Nanobody design against a DUF4279 domain-containing protein

The nanobody covers a stretch of beta strands and an adjoining loop on its target, a DUF4279 domain-containing protein from Cystobacterineae. This surface mixes acidic and basic side chains with exposed hydrophobic ones. All structures and outcomes here are computed, and none has been checked by experiment.

Target sequence: MTHFLNIDLELRGTTGVRELVQALEPSMLVLRVTDTEASLEHREQPQSVEEGLHWLVQVVENLPAEARRHWDACEARTMDVGIQADSQPLATLFPVSRDAMAALLRIGAELLFTVYAPITDRPTRFDGKGA

Starting nanobody: QVQLQESGGGLVQAGGSLRLSCAASGISISGLVLAWYRQTPGKQRERIAIIFRHGSTNYVDSVKGRFTISRDDAKNTMYLQMNSLIPEDTAVYYCNLQKTRDFVLTDFWGRGTQVTVSS

The two are predicted to dock like this:
């Protein structure tokens, strides 16, 4: 069934990335970190896109001032919502409220949806969109 | 330079097992989505197994229960354990990893390793 996976926080910056990740680590699972890039998820599994977005904004808004400066200095700050598509149900809704959108704007974050194609035994030859 | 190198393929009798490895260099696999694909001649490459950033997995029905994808981020390597092999599993197997940067998704591919299952 089509379902929400998680939200990955994707960061890119020239300076302060490792310091920012260190400040995020108490609340976040660090999936990847370099001098210039990081990928993280909230330590708790959110049950919805809306809930996950609010949790991540809260983590950022609760950063100490020095870490918040590193966040603000990032060149890219993306909330990457992962979705596993399936043939059922016919439609699945992932609402994002005005409050969540306003929260993302307060921290200068972008929203991205990554939708993974259904996994099937039969290649979709006529579709032609395989990886 | 990002490179993916598959190993562990070869000829095996039906009912046998193989373990494929995919070693990455030039990129850390940590935090990336990883997959195995296979291709038979005259057909499109199909995704048969995926492992997500947090470790959950998904499989096509034809390999579910027989194949297991796994990752070892410390060794920068992913694996495909293939058990109870059948001649229909004969294919070139490719490892794949996906990286997202700045709203661009980039796929990296290995060169492939041949698996041949004799009846």
């Amino acid at each position: 069934m089509t379902h929400f996976l998680n939200i990955d926080l994707e960061l890119r910056g020239t300076t302060g990335v490792r310091e920012l990740v260190q400040a995020l680590e108490p609340s976040m699972l660090v999936l990847r970190v370099t001098d210039t890039e990081a990928s993280l998820e909230h330590r708790e599994q959110p049950q919805s896109v809306e809930e996950g977005l609010h949790w991540l904004v809260q983590v950022v808004e609760n950063l100490p001032a020095e870490a918040r400066r590193h966040w603000d200095a990032c060149e890219a700050r993306t909330m990457d919502v992962g979705i596993q598509a399936d043939s059922q149900p016919l439609a699945t809704l992932f609402p994002v409220s005005r409050d969540a959108m306003a929260a993302l704007l307060r921290i200068g974050a972008e929203l991205l949806f990554t939708v993974y194609a259904p996994i099937t035994d039969r290649p979709t030859r006529f579709d032609g969109k395989g990886a | 330079q990002v490179q993916l190198q598959e190993s562990g393929g070869g000829l095996v009798q039906a009912g046998g097992s193989l373990r494929l490895s995919c070693a990455a260099s030039g990129i850390s696999i940590s935090g990336l989505v990883l997959a195995w694909y296979r291709q038979t001649p005259g057909k499109q490459r199909e995704r048969i197994a995926i492992i997500f950033r947090h470790g959950s997995t998904n499989y096509v029905d034809s390999v579910k229960g027989r194949f297991t994808i796994s990752r070892d981020d410390a060794k920068n390597t992913m694996y495909l354990q293939m058990n109870s092999l059948i001649p229909e599993d004969t294919a070139v197997y490719y490892c794949n990893l996906q990286k997202t940067r700045d709203f661009v998704l980039t796929d990296f591919w290995g060169r492939g390793t041949q698996v041949t299952v004799s009846s």

Numbering runs sequentially along each chain and follows no antibody scheme.

At the start, the binder's CDR1 lies along target Leu31 and Arg32. CDR2 meets target Leu5, Tyr116 and an acidic cluster of Asp8, Glu10 and Asp80, while CDR3 reaches target Arg12, Glu37, Glu110 and Leu112. Framework residues hold the target loop from Ala117 to Asp121. Each variant mutates the working design, meaning the best binder so far.

1. G31L and R53L change binder Gly31, which shares a backbone hydrogen bond with target Leu31, and Arg53, which rests against that leucine and forms salt bridges with the acidic cluster. My read on the pair is a large predicted loss in affinity, and neither is kept. The variant cannot be placed reliably on the target. Lost charge pairing or crowding at the former glycine could each be responsible.

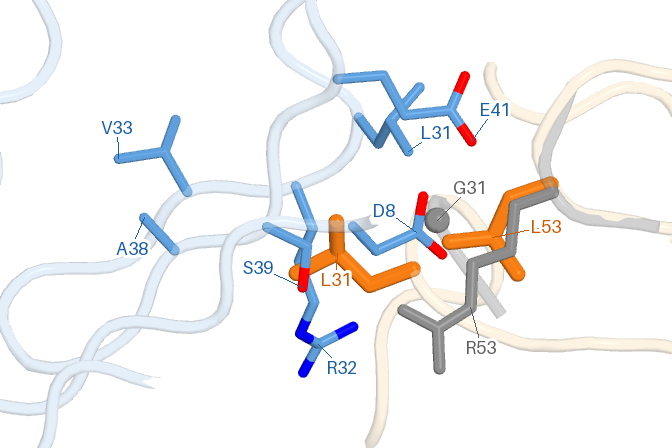
G31L and R53L laid onto the earlier pose near target Asp8, Leu31 and Arg32, with old side chains gray, new ones orange and target residues blue. Only one of the repeated predictions is pictured each time, with dashes for its possible hydrogen bonds; the description keeps to bonds found in a majority of the models.

2. N58Y replaces a CDR2 asparagine that sits against target Ile119. The binder with N58Y is predicted to fall far short of the working design, so Asn58 stays. No dependable binding arrangement emerges. The tyrosine ring may be too large for the space beside the target loop.

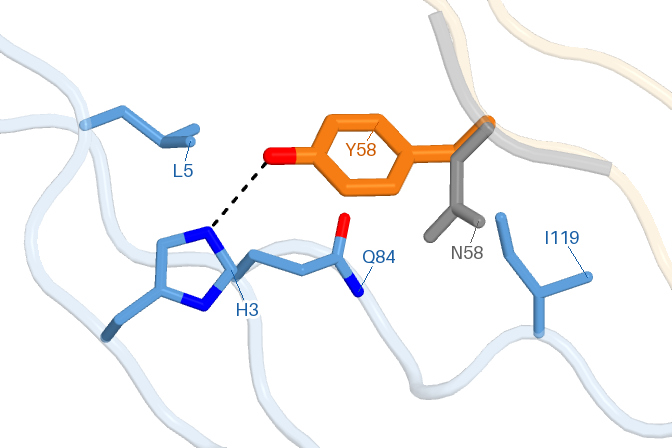
N58Y near target Leu5, Gln84 and Ile119.

3. Y59Q alters the next binder residue, a tyrosine that only grazes target Ile119. Set against the working design, this variant is computed to be about an equivalent binder, and Tyr59 is retained. Glutamine makes the same glancing contact, and binder Ser30 gains a backbone hydrogen bond to target Arg32. The side chain at position 59 probably contributes little to the interface.

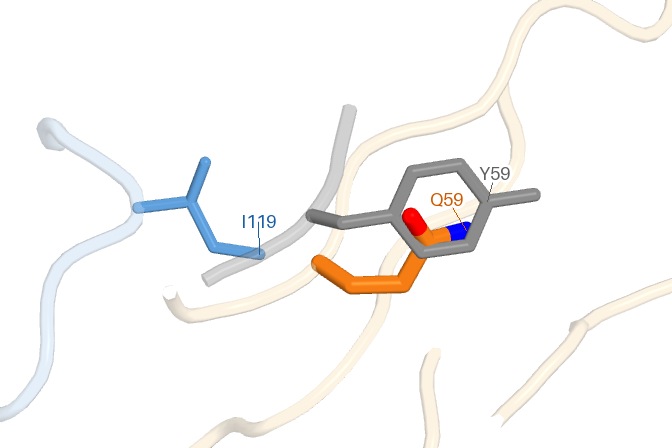
Y59Q beside target Ile119.

4. R101L and D102Y remove neighboring CDR3 charges. Binder Arg101 pairs with target Glu37 while lying near the like-charged target Arg12, with which binder Asp102 forms a salt bridge. I read this as a steep drop in modelled affinity, and both mutations are discarded. The complex is too uncertain to assign contacts. Losing the salt bridges is a plausible cause, though this variant cannot apportion the damage.

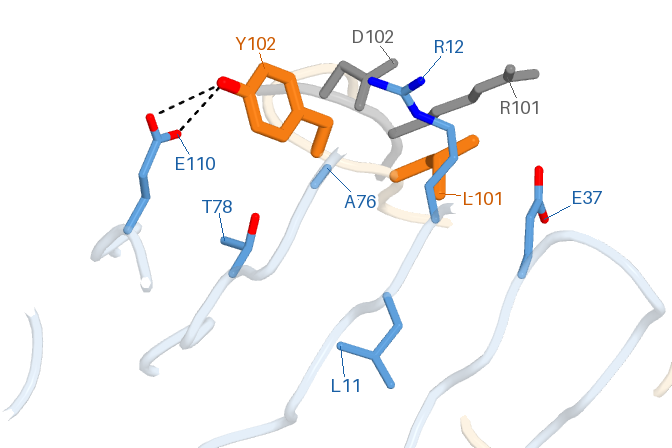
R101L and D102Y near target Arg12, Glu37 and Glu110.

5. S30T and R53L change binder Ser30, which hydrogen-bonds to the backbone of target Leu31, and Arg53, the partner of the acidic cluster. The binder with both is expected to underperform the working design by a wide margin and is set aside. Its placement is unresolved. R53L is shared with the first variant, which casts suspicion on putting leucine among carboxylates, although it is not tested alone.

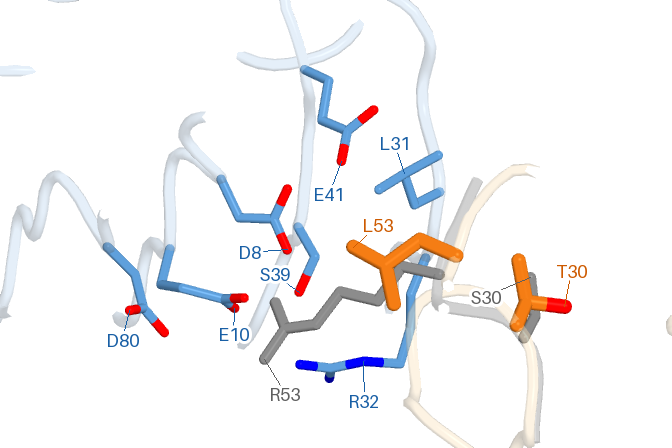
S30T and R53L near target Asp8, Glu10, Leu31 and Asp80.

6. D102Y, now alone, replaces the binder aspartate paired with target Arg12. Compared with the working design, this variant is a far weaker binder in the prediction, so Asp102 stays. There is no trustworthy geometry to inspect, but the mutation is damaging even with binder Arg101 present. The carboxylate probably both holds target Arg12 and eases its repulsion with Arg101.

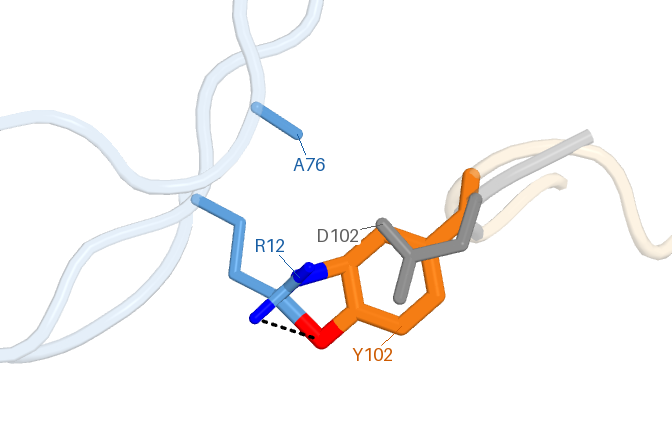
D102Y near target Arg12 and Ala76.

7. S30W and R53H put rings in place of the binder serine bonded to the backbone of target Leu31 and the arginine facing the acidic cluster. My reading is a large loss in computed affinity, and neither goes forward. The model settles on no clear complex. Histidine is shorter than arginine and mostly neutral, so it may serve the cluster poorly, while tryptophan could crowd CDR1.

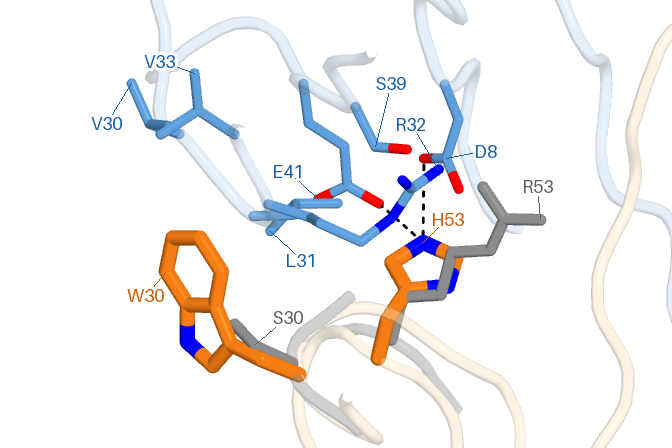
S30W and R53H near target Asp8, Leu31, Arg32 and Glu41.

8. F103H changes the CDR3 phenylalanine lying against target Glu110 and Leu112. The binder with F103H is predicted to trail the working design badly, and Phe103 remains. New contacts cannot be read with confidence. A smaller, more polar ring is probably a poor cover for the leucine and the aliphatic part of the glutamate.

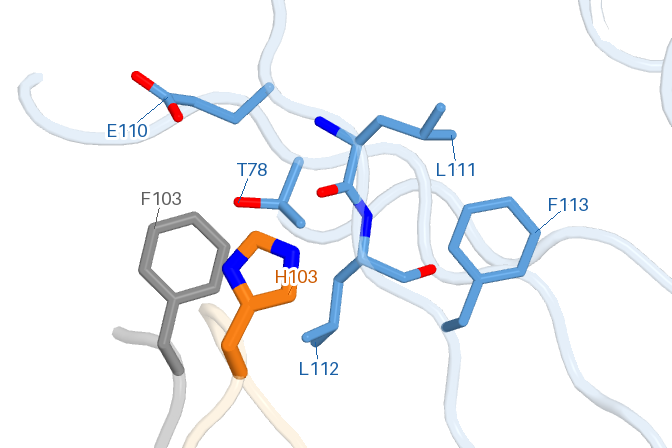
F103H laid onto the earlier pose near target Thr78, Glu110 and Leu112.

9. R53K and D107E both preserve charge. Binder Arg53 engages the acidic cluster and target Leu31, whereas binder Asp107 has no consistent target contact. Set against the working design, the variant is a stronger predicted binder, and both mutations are carried forward. Lys53 keeps the salt bridges to target Asp8, Glu10 and Asp80 but leaves Leu31, and Glu107 still has no steady partner. Binder His54 now rests on target Glu41, and binder Ser30 gains a backbone hydrogen bond to target Arg32. Lysine's slimmer tip may let these neighbors settle closer, though neither mutation can be credited separately.

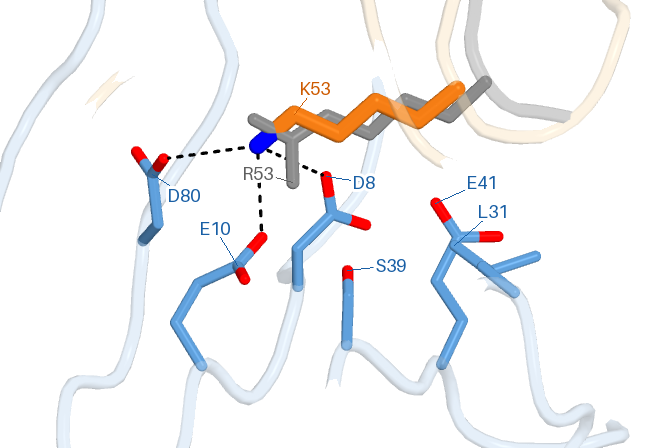
R53K among target Asp8, Glu10, Glu41 and Asp80.

10. L32R replaces a CDR1 leucine that just brushes the target's own Arg32. My read on L32R is a predicted gain in affinity, and it joins the working design. The new arginine lies near target Arg32, which would ordinarily be unfavorable. Elsewhere, binder Lys99 and Asp61 lose their like-charge encounters with target Arg32 and Asp121 respectively, and binder Ser28 loses its backbone hydrogen bond to target Arg32. These mixed changes do not clearly explain the gain.

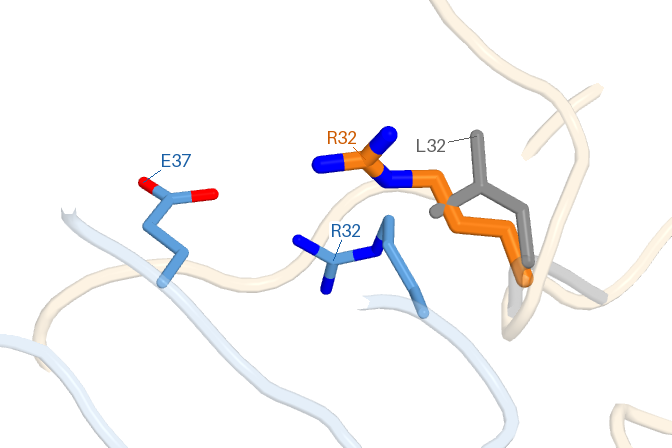
L32R near target Arg32 and Glu37.

11. R32H swaps that binder arginine, close to target Arg32, for histidine. The binder with R32H is expected to underperform the working design, so arginine stays. Histidine only skims target Arg32, much as leucine does. Since removing the apparent repulsion does not help, arginine's length or charge may offer something the contacts miss.

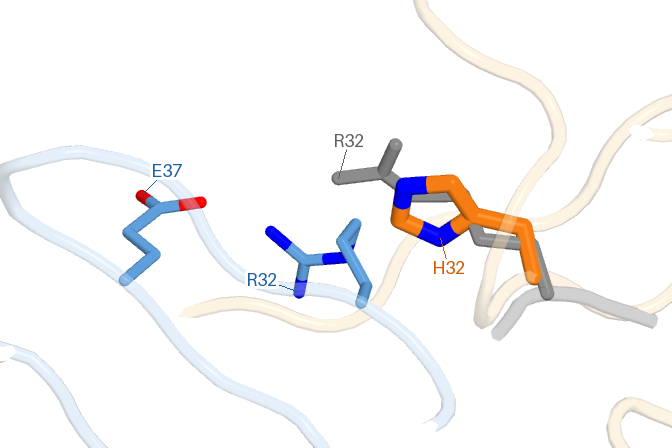
R32H near target Arg32 and Glu37.

12. S30A and F52Y change binder Ser30, which leans on target Arg32 and makes a backbone hydrogen bond to it, and Phe52, which covers target Leu5 and Tyr116. Relative to the working design, this variant is modelled as a stronger binder, and both mutations are adopted. Ala30 preserves the serine's contacts, while Tyr52 keeps the ring packing and adds a hydrogen bond to target Gln84. Binder Asp61 also picks up a backbone hydrogen bond to target Asp121. The tyrosine hydroxyl is a plausible source of the gain, but its effect is not isolated.

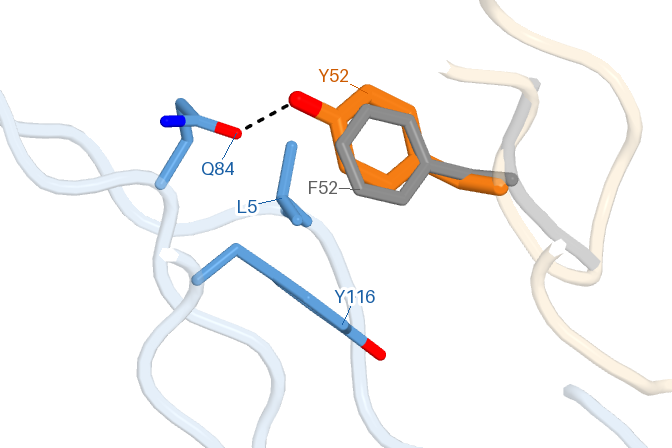
F52Y near target Leu5, Gln84 and Tyr116.

13. K53N and T100Y replace the binder lysine in the acidic cluster and a CDR3 threonine in faint contact with target Leu112. I read the pair as a large predicted loss in affinity, and neither is kept. The bound position becomes uncertain. Short, neutral asparagine cannot supply the salt bridges, which fits the other variants lacking a firm positive charge here, though tyrosine's bulk may also matter.

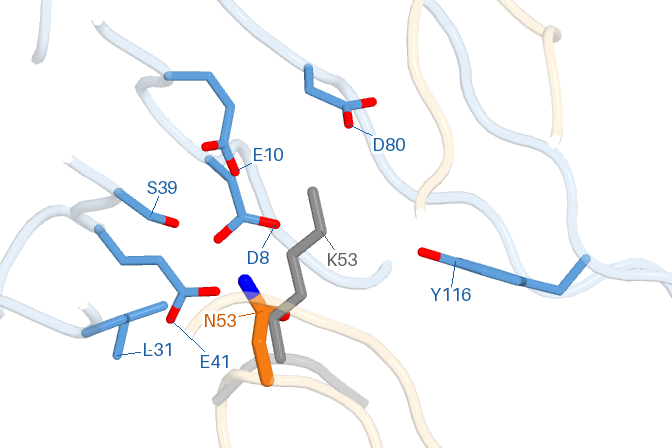
K53N laid onto the earlier pose near target Asp8, Glu10 and Asp80.

14. S28A and R32T alter CDR1. Binder Ser28 lightly touches target Arg32, and binder Arg32, still near that residue, by now forms a salt bridge with target Glu37. The binder with these mutations is computed to fall well below the working design and is dropped. Ala28 remains marginal, Thr32 has no lasting contact, and binder Ala30 loses its backbone hydrogen bond. Binder Lys99 takes up target Glu37 but also approaches target Arg32. A long cation at position 32 may organize this region better, although S28A could share the blame.

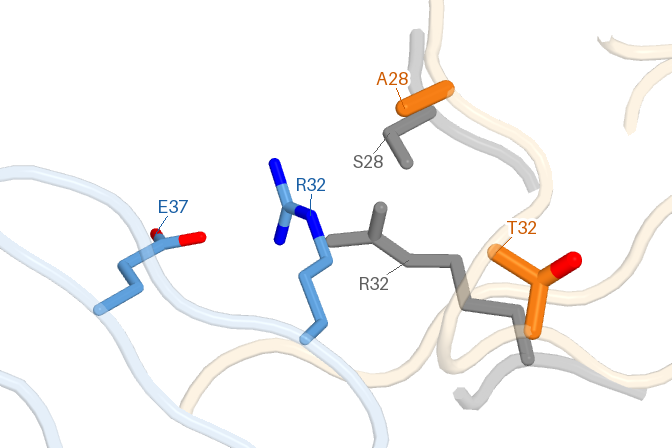
S28A and R32T near target Arg32 and Glu37.

15. G31D adds a side chain to binder Gly31, which sits loosely against target Glu10, Leu31, Arg32 and Ser39. Set against the working design, the variant is a much weaker predicted binder, and glycine stays. Asp31 forms a salt bridge with target Arg32 and a hydrogen bond with target Ser39, but it lies close to target Asp8 and Glu10, and binder Arg32 loses target Glu37. Repulsion and the lost pairing probably outweigh the new bonds.

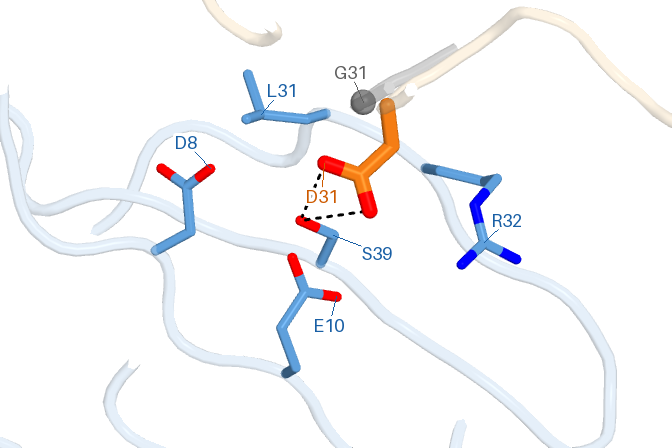
G31D near target Asp8, Glu10, Arg32 and Ser39.

The best design overall carries S30A, L32R, F52Y, R53K and D107E. It is predicted to bind far better than the start, with a confidently modelled interface.

Final nanobody: QVQLQESGGGLVQAGGSLRLSCAASGISIAGRVLAWYRQTPGKQRERIAIIYKHGSTNYVDSVKGRFTISRDDAKNTMYLQMNSLIPEDTAVYYCNLQKTRDFVLTEFWGRGTQVTVSS

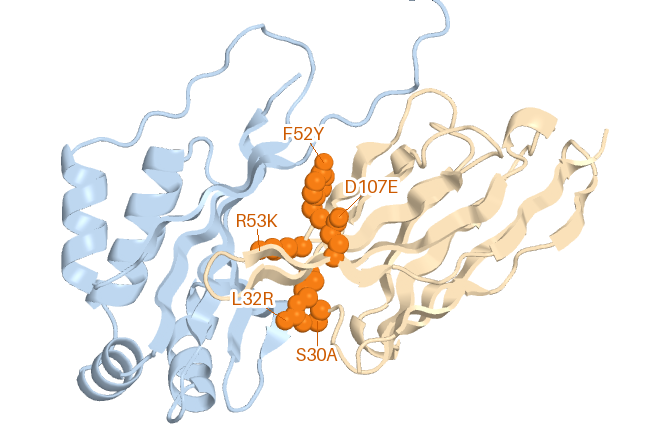
The final complex, with the target pale blue, the binder pale orange and side chains that differ from the start as orange spheres.

The predictions favor a binder that answers each charged patch on this target. That means a flexible cation at position 53 for the acidic cluster, lysine in the best design, along with arginines at 32 and 101 near target Glu37 and aspartate at 102 for target Arg12. They also favor aromatic packing, with binder Tyr52 against target Leu5 and Tyr116 and within reach of Gln84, and binder Phe103 over target Leu112. Binder Arg47, Val60, Asp61 and Ser62 hold the target loop in the model, though no variant tests them.

The computed results argue against neutral residues at binder position 53, shorter neutral ones at 32, tyrosine at 58 or 102, and a polar ring at 103. Position 30 appears best kept small, and position 31 is best left as glycine, since an acid there sits beside the target's own acidic cluster.